# Fitting a minibinder to an archaeal phosphatase

The binder covers a patch of loops and a helix end on an archaeal PPM-type phosphatase domain-containing protein. All structures and effects here come from prediction, not measurement, so real binding may differ.

Target: MRPAGSKAKATWPPAKAAARYTPKSNTPSSQTSNTLVLSRWEQRSIRSLLAPRIVSYGASIKGEEHKENEDTILVEDKLGLYAVADGVTMPYGGGPASRLAISSLRSLFKGDLAETIPQVNRTVLEEKKKSPGIGSSTLTAAQVTDGSVRIAHAGDSSAFLIRENAMILKTASQNREGFLTNTIGEYFEGATLYNKEMKSGDYLILATDGVTAVLNDDEIADIVTRQKEPKKIVEYSLREIGRRPRQYRDDRSMVVVGI

Starting binder, 86 residues: NPAYERLDKRLRKFRKALDRAIDQGGDALAALRKPLKDLRKDLDAFFAEVDEADIDDMWERRALNERFNRLIQEYFKAKDALEAAQ

Each step mutates the reference, the best binder so far, and is compared with it.

## Step 1

Glu66 forms a salt bridge with target Lys128, while Glu74 has no steady contact. What do Glu66→Arg and Glu74→Ala do?

Result: Predicted affinity falls. Neither new residue holds the target, and losing the attraction to Lys128 is a likely cause.

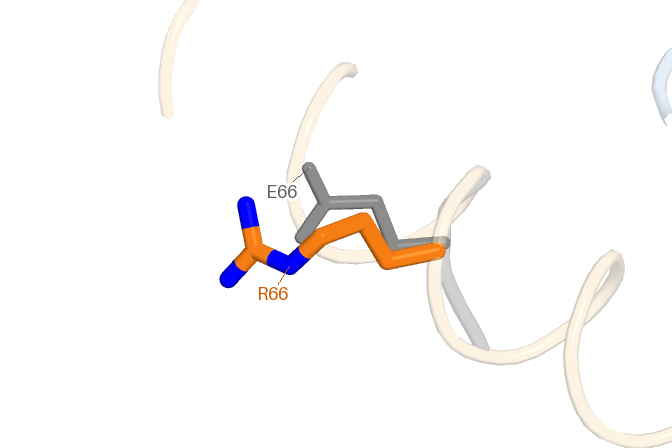
Glu66→Arg, with the old binder overlaid on the new pose (old side chains gray, new orange, target residues blue, though none is near enough here). Each close-up shows one of several predicted models, with close polar atoms joined by dashes; the text counts only contacts that most of the models share.

## Step 2

Met58 packs against target Tyr92 and Pro132, Arg62 hydrogen-bonds to the Lys128 and Ser131 backbone, and Phe76 rests on Arg176, Glu177 and Phe179. How do Met58→Tyr, Arg62→Val and Phe76→Thr fare?

Result: The calculation strongly disfavors them and cannot place the binder reliably. With three interface residues changed, none can be singled out.

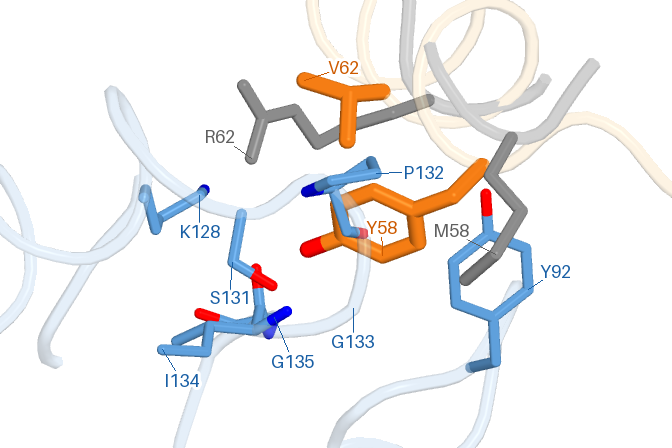
Met58→Tyr and Arg62→Val overlaid on the earlier pose, near target Tyr92, Lys128 and Pro132.

## Step 3

Arg40 pairs with target Glu177, Phe68 lies against Phe179, and Lys77 grazes Met1. What follows from Arg40→Phe, Phe68→Leu and Lys77→Tyr?

Result: A much weaker binder is expected, with an uncertain pose. Removing both a salt bridge and an aromatic ring may loosen this end of the interface.

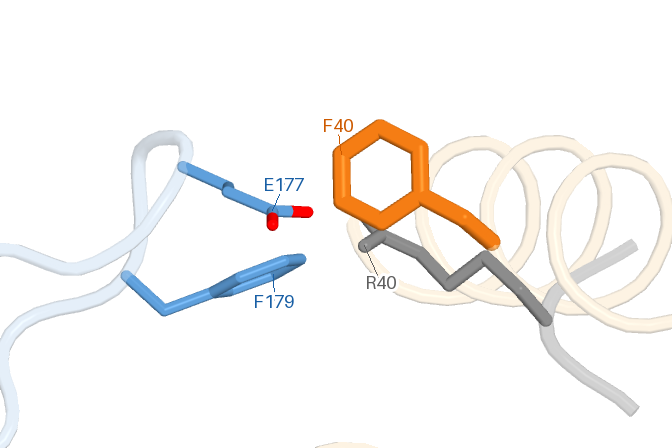
Arg40→Phe beside target Glu177 and Phe179.

## Step 4

Glu66 still pairs with target Lys128, and Glu74 touches nothing consistently. What if Glu66→Arg comes with Glu74→Gln?

Result: This variant is predicted to bind more weakly. Arg66 only brushes target Glu186. Two different substitutions at 74 give the same outcome, pointing to the shared charge reversal near Lys128.

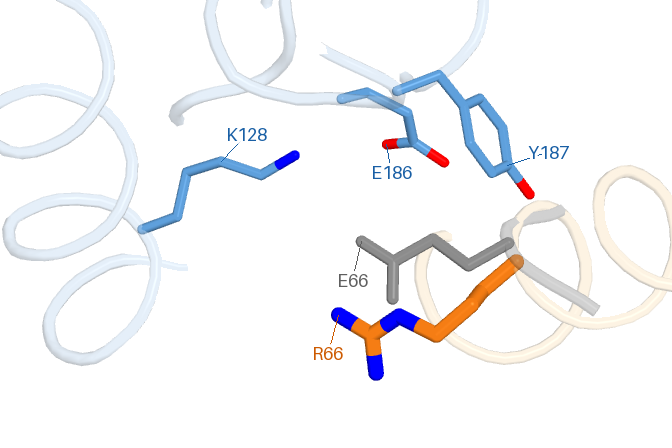
Glu66→Arg with target Lys128, Glu186 and Tyr187.

## Step 5

Neither Leu7 in helix 1 nor Ile55 in helix 3 steadily touches the target. Do Leu7→Met and Ile55→Asp matter?

Result: Predicted affinity rises, and both enter the reference. Asp55 packs against target Tyr92 and hydrogen-bonds to it, while Met7 makes no contact. The new polar bonds plausibly help, though neither mutation is tested alone.

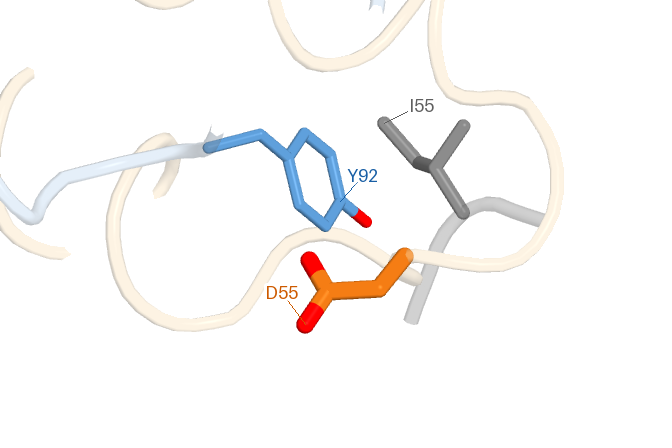
Ile55→Asp beside target Tyr92.

## Step 6

Pro2 and Asp27 lack steady contacts. Arg62 bonds to the backbone of target Lys128, Ser131 and Ile134, close to Lys128's positive charge. What comes of Pro2→Glu, Asp27→Glu and Arg62→Asn?

Result: The binder is predicted to bind much more tightly, and all three are kept. Asn62 hydrogen-bonds to the target's Pro132 backbone, Glu2 grazes Lys67, and Glu27 stays clear. The pose shifts, bringing helix 1's Ala3 onto target Tyr92 and Arg6 onto Thr89, at the cost of Arg40's salt bridge and Asp55's hydrogen bonds. A short, neutral residue at 62 may ease repulsion and permit this fit.

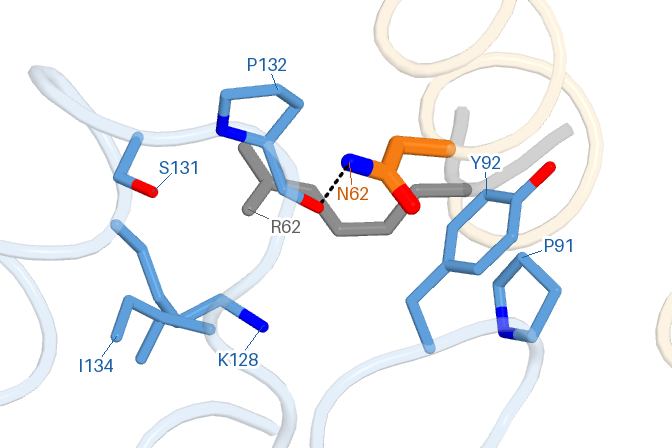
Arg62→Asn among target Pro91, Lys128, Ser131 and Pro132.

## Step 7

Ala17 brushes target Glu177, while Arg61 packs and hydrogen-bonds with Tyr92. How do Ala17→Pro and Arg61→Glu fare?

Result: Predicted affinity falls sharply. The pose changes, and neither new residue keeps contact. Proline lacks the backbone hydrogen a helix needs and may distort helix 1, though Glu61 could contribute.

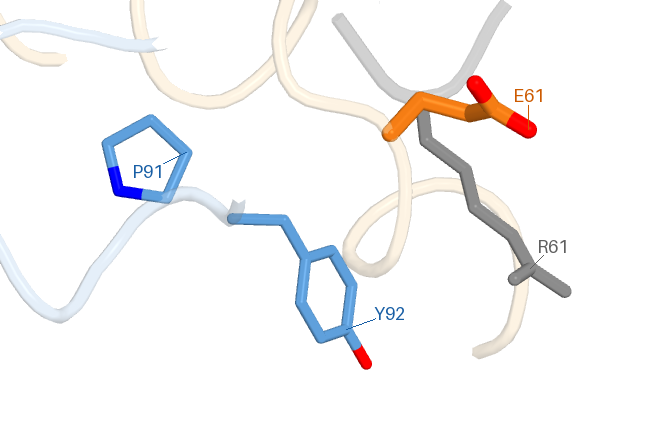
Arg61→Glu near target Pro91 and Tyr92.

## Step 8

Lys13 bonds to the target's Gly178 backbone and leans on Phe179. Trp59 spreads across target Lys128 through Pro132. What do Lys13→Glu and Trp59→Tyr do?

Result: The pair is strongly disfavored by the calculation. Glu13 merely grazes Phe179, and Tyr59 bonds to the Lys129 backbone but packs only against Pro132. Both shorter side chains cover less surface, which probably outweighs the new bond.

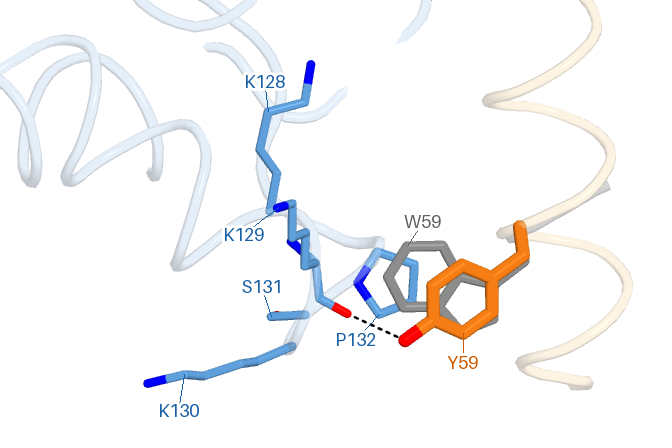
Trp59→Tyr against target Lys128 through Pro132.

## Step 9

Phe14 rests on target Phe179. Asn65 packs against Met90 and Pro91 and hydrogen-bonds to the Met90 backbone and Glu186. What happens with Phe14→Leu and Asn65→Gln?

Result: Binding is predicted to be far weaker. Leu14 loses Phe179, and Gln65 retains only packing on Met90. Glutamine's extra carbon may misplace the amide, while leucine lacks the ring's reach.

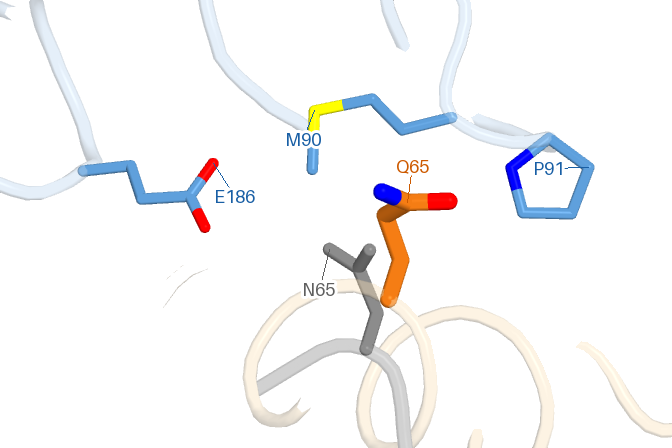
Asn65→Gln with target Met90, Pro91 and Glu186.

## Step 10

Arg10 lies across target Met90 and Phe179, and Phe76 contacts Arg176, Glu177, Phe179 and Thr181. What is the effect of Arg10→Ile and Phe76→Tyr?

Result: Predicted affinity drops steeply, and no dependable pose emerges. Isoleucine may be too short to span both loops, or tyrosine's hydroxyl may not fit.

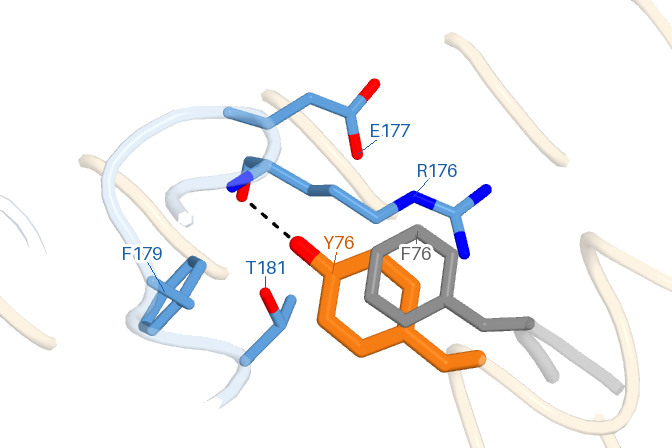
Phe76→Tyr near target Arg176, Glu177, Phe179 and Thr181.

## Step 11

Arg6 bonds to the backbone of target Thr89 and Pro91, and Phe14 meets Phe179. How does Arg6→Leu combine with Phe14→Leu?

Result: The variant is expected to be a far weaker binder, and its placement is uncertain. Leucine's side chain cannot hydrogen-bond, and Phe14→Leu, shared with step 9, is also suspect.

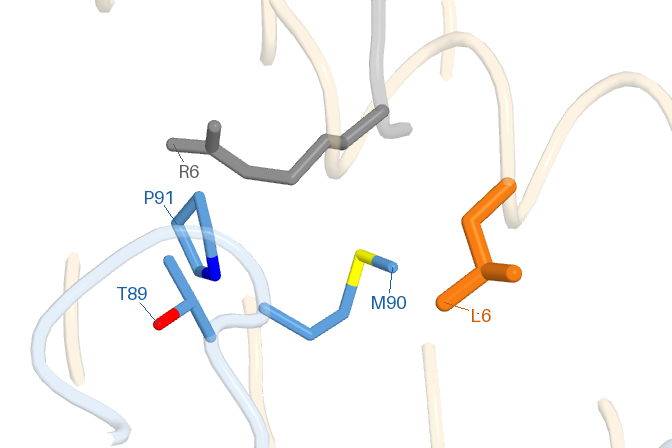
Arg6→Leu overlaid on the earlier pose, beside target Thr89, Met90 and Pro91.

## Step 12

Arg61 contacts target Tyr92, Asn65 bonds to Met90 and Glu186, and Ile72 packs against Phe179. What do Arg61→Lys, Asn65→Tyr and Ile72→Asp bring?

Result: The calculation heavily disfavors the trio and finds no trustworthy pose. Tyr65 may crowd a snug site, and Asp72 would put a charge against a nonpolar ring.

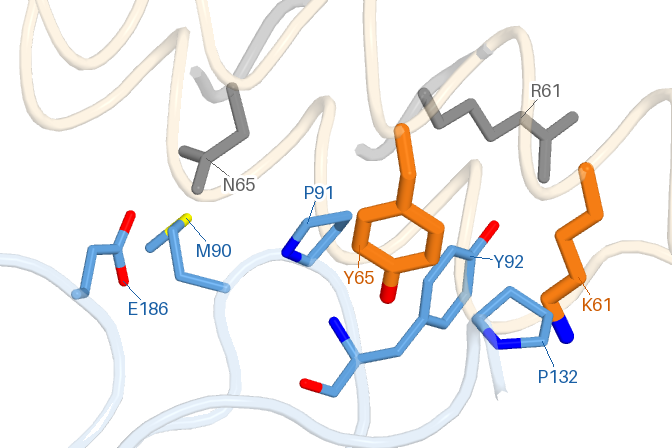
Asn65→Tyr and Arg61→Lys overlaid on the earlier pose, near target Met90, Tyr92 and Glu186.

## Step 13

Arg61 packs and hydrogen-bonds with target Tyr92, while Glu66 no longer has a steady partner. What about Arg61→Ala and Glu66→Gln?

Result: Tighter binding is predicted, and both join the reference. Ala61 still touches Tyr92, Gln66 stays free, and Asn65 loses its bond to target Glu186. These contacts do not explain the gain, but the arginine's hydrogen bond appears dispensable.

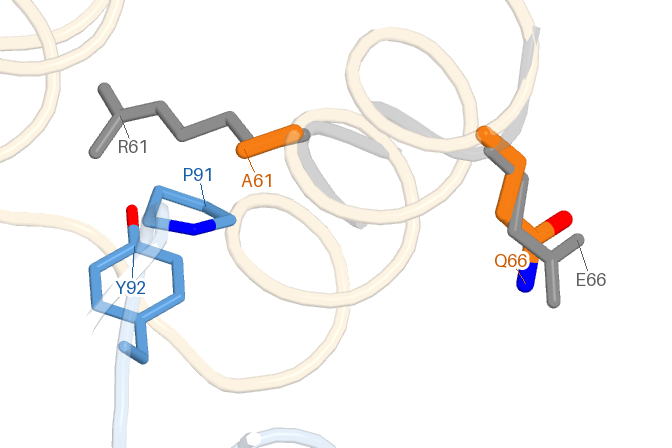
Arg61→Ala and Glu66→Gln, with target Pro91 and Tyr92.

## Step 14

Glu2 now forms a salt bridge with target Lys67, and Met58 packs against Tyr92 and Pro132. Do Glu2→Asp and Met58→Leu change anything?

Result: Predicted affinity falls. Leu58 keeps both partners, but Asp2 hardly reaches Lys67, suggesting that aspartate is too short.

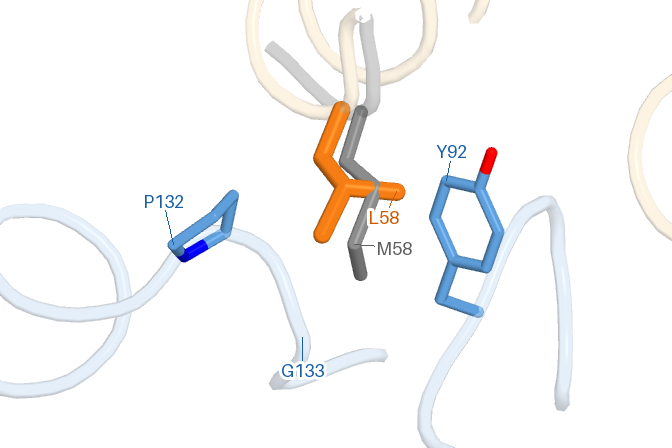
Met58→Leu beside target Tyr92, Pro132 and Gly133.

## Step 15

Ala61 touches target Tyr92, and Gln73 lies against Tyr187. How do Ala61→Tyr and Gln73→Phe fare?

Result: A much weaker binder is expected. Tyr61 gains contacts with target Met90 and Pro91, but Phe73 only skims Tyr187, and Arg6 loses its hold on Met90 and Pro91. The large ring at 61 may displace helix 1's contacts.

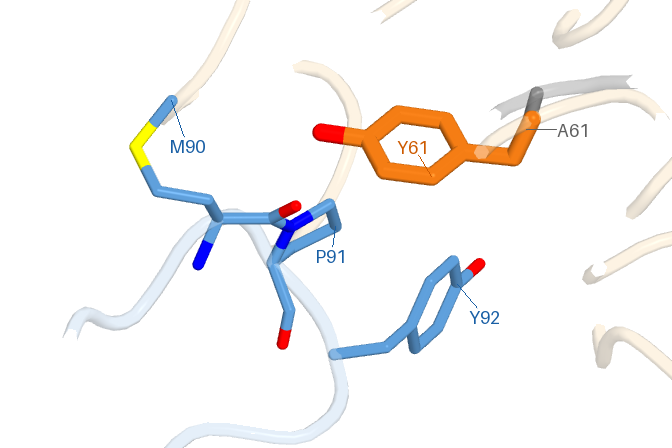
Ala61→Tyr with target Met90, Pro91 and Tyr92.

## Step 16

Asp55 packs against target Pro132, and Lys79 pairs with Glu177. What follows from Asp55→Asn and Lys79→Asn?

Result: The calculation disfavors this pair by a wide margin. Asn55 just brushes Tyr92, Asn79 scarcely reaches Glu177, and binder Phe76 also loses Glu177. The broken salt bridge is a plausible cause.

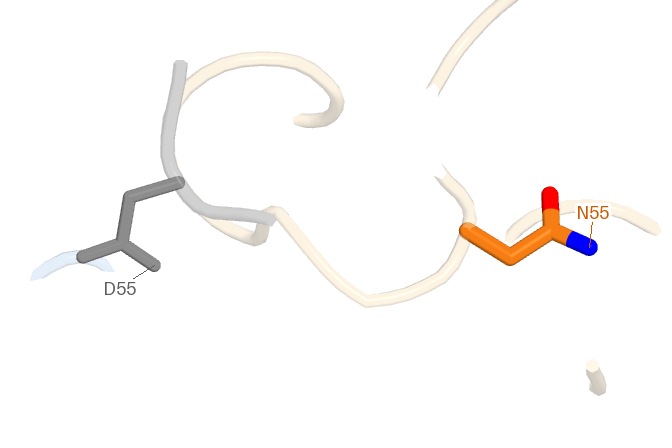
Asp55→Asn, with the old binder overlaid on the new pose and no target residue near enough to draw.

## Step 17

Ala3 touches target Tyr92, and Phe76 covers Arg176, Glu177 and Phe179. What do Ala3→Phe and Phe76→Met do?

Result: The variant is predicted to bind more weakly. Phe3 meets Pro91 instead, and Met76 trades Glu177 for Thr181. Flexible methionine may fill this site less well than a flat ring.

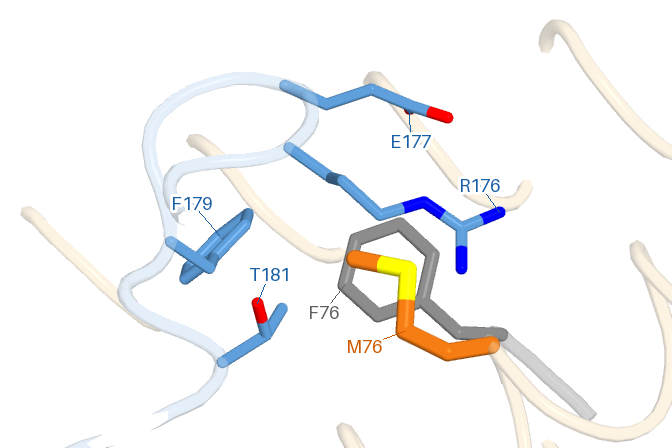
Phe76→Met with target Arg176, Glu177, Phe179 and Thr181.

## What this target wants

The best design comes from step 13 and carries Pro2→Glu, Leu7→Met, Asp27→Glu, Ile55→Asp, Arg61→Ala, Arg62→Asn and Glu66→Gln. It is predicted to bind much more tightly than the start, with a confidently modelled interface.

Final binder: NEAYERMDKRLRKFRKALDRAIDQGGEALAALRKPLKDLRKDLDAFFAEVDEADDDDMWEANALNQRFNRLIQEYFKAKDALEAAQ

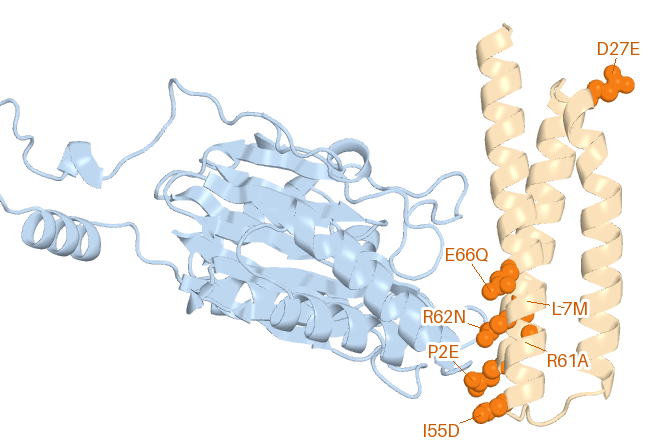
The final complex, with the target pale blue, the binder pale orange and changed side chains as orange spheres.

Because mutations came in groups, lessons about single positions are inferences. The predictions favor nonpolar cover for target Phe179, from binder Phe14, Ile72, Phe76 and the long stems of Arg10 and Lys13. Around target Tyr92 and Pro132, they favor small Ala3 and Ala61 alongside Met58 and broad Trp59.

They also favor polar side chains of the right length: Arg6, Asn62 and Asn65 for the target's loop backbones, with Asn69 bonding to Glu186 and Tyr187. Salt bridges flank the patch, joining binder Glu2, Lys79 and Asp80 to target Lys67, Glu177 and Arg176, respectively.

The predictions argue against arginine near target Lys128, bulky rings at binder positions 61 and 65, proline within helix 1, charge at 72, and shortening the side chains that cover Phe179 or form the salt bridges.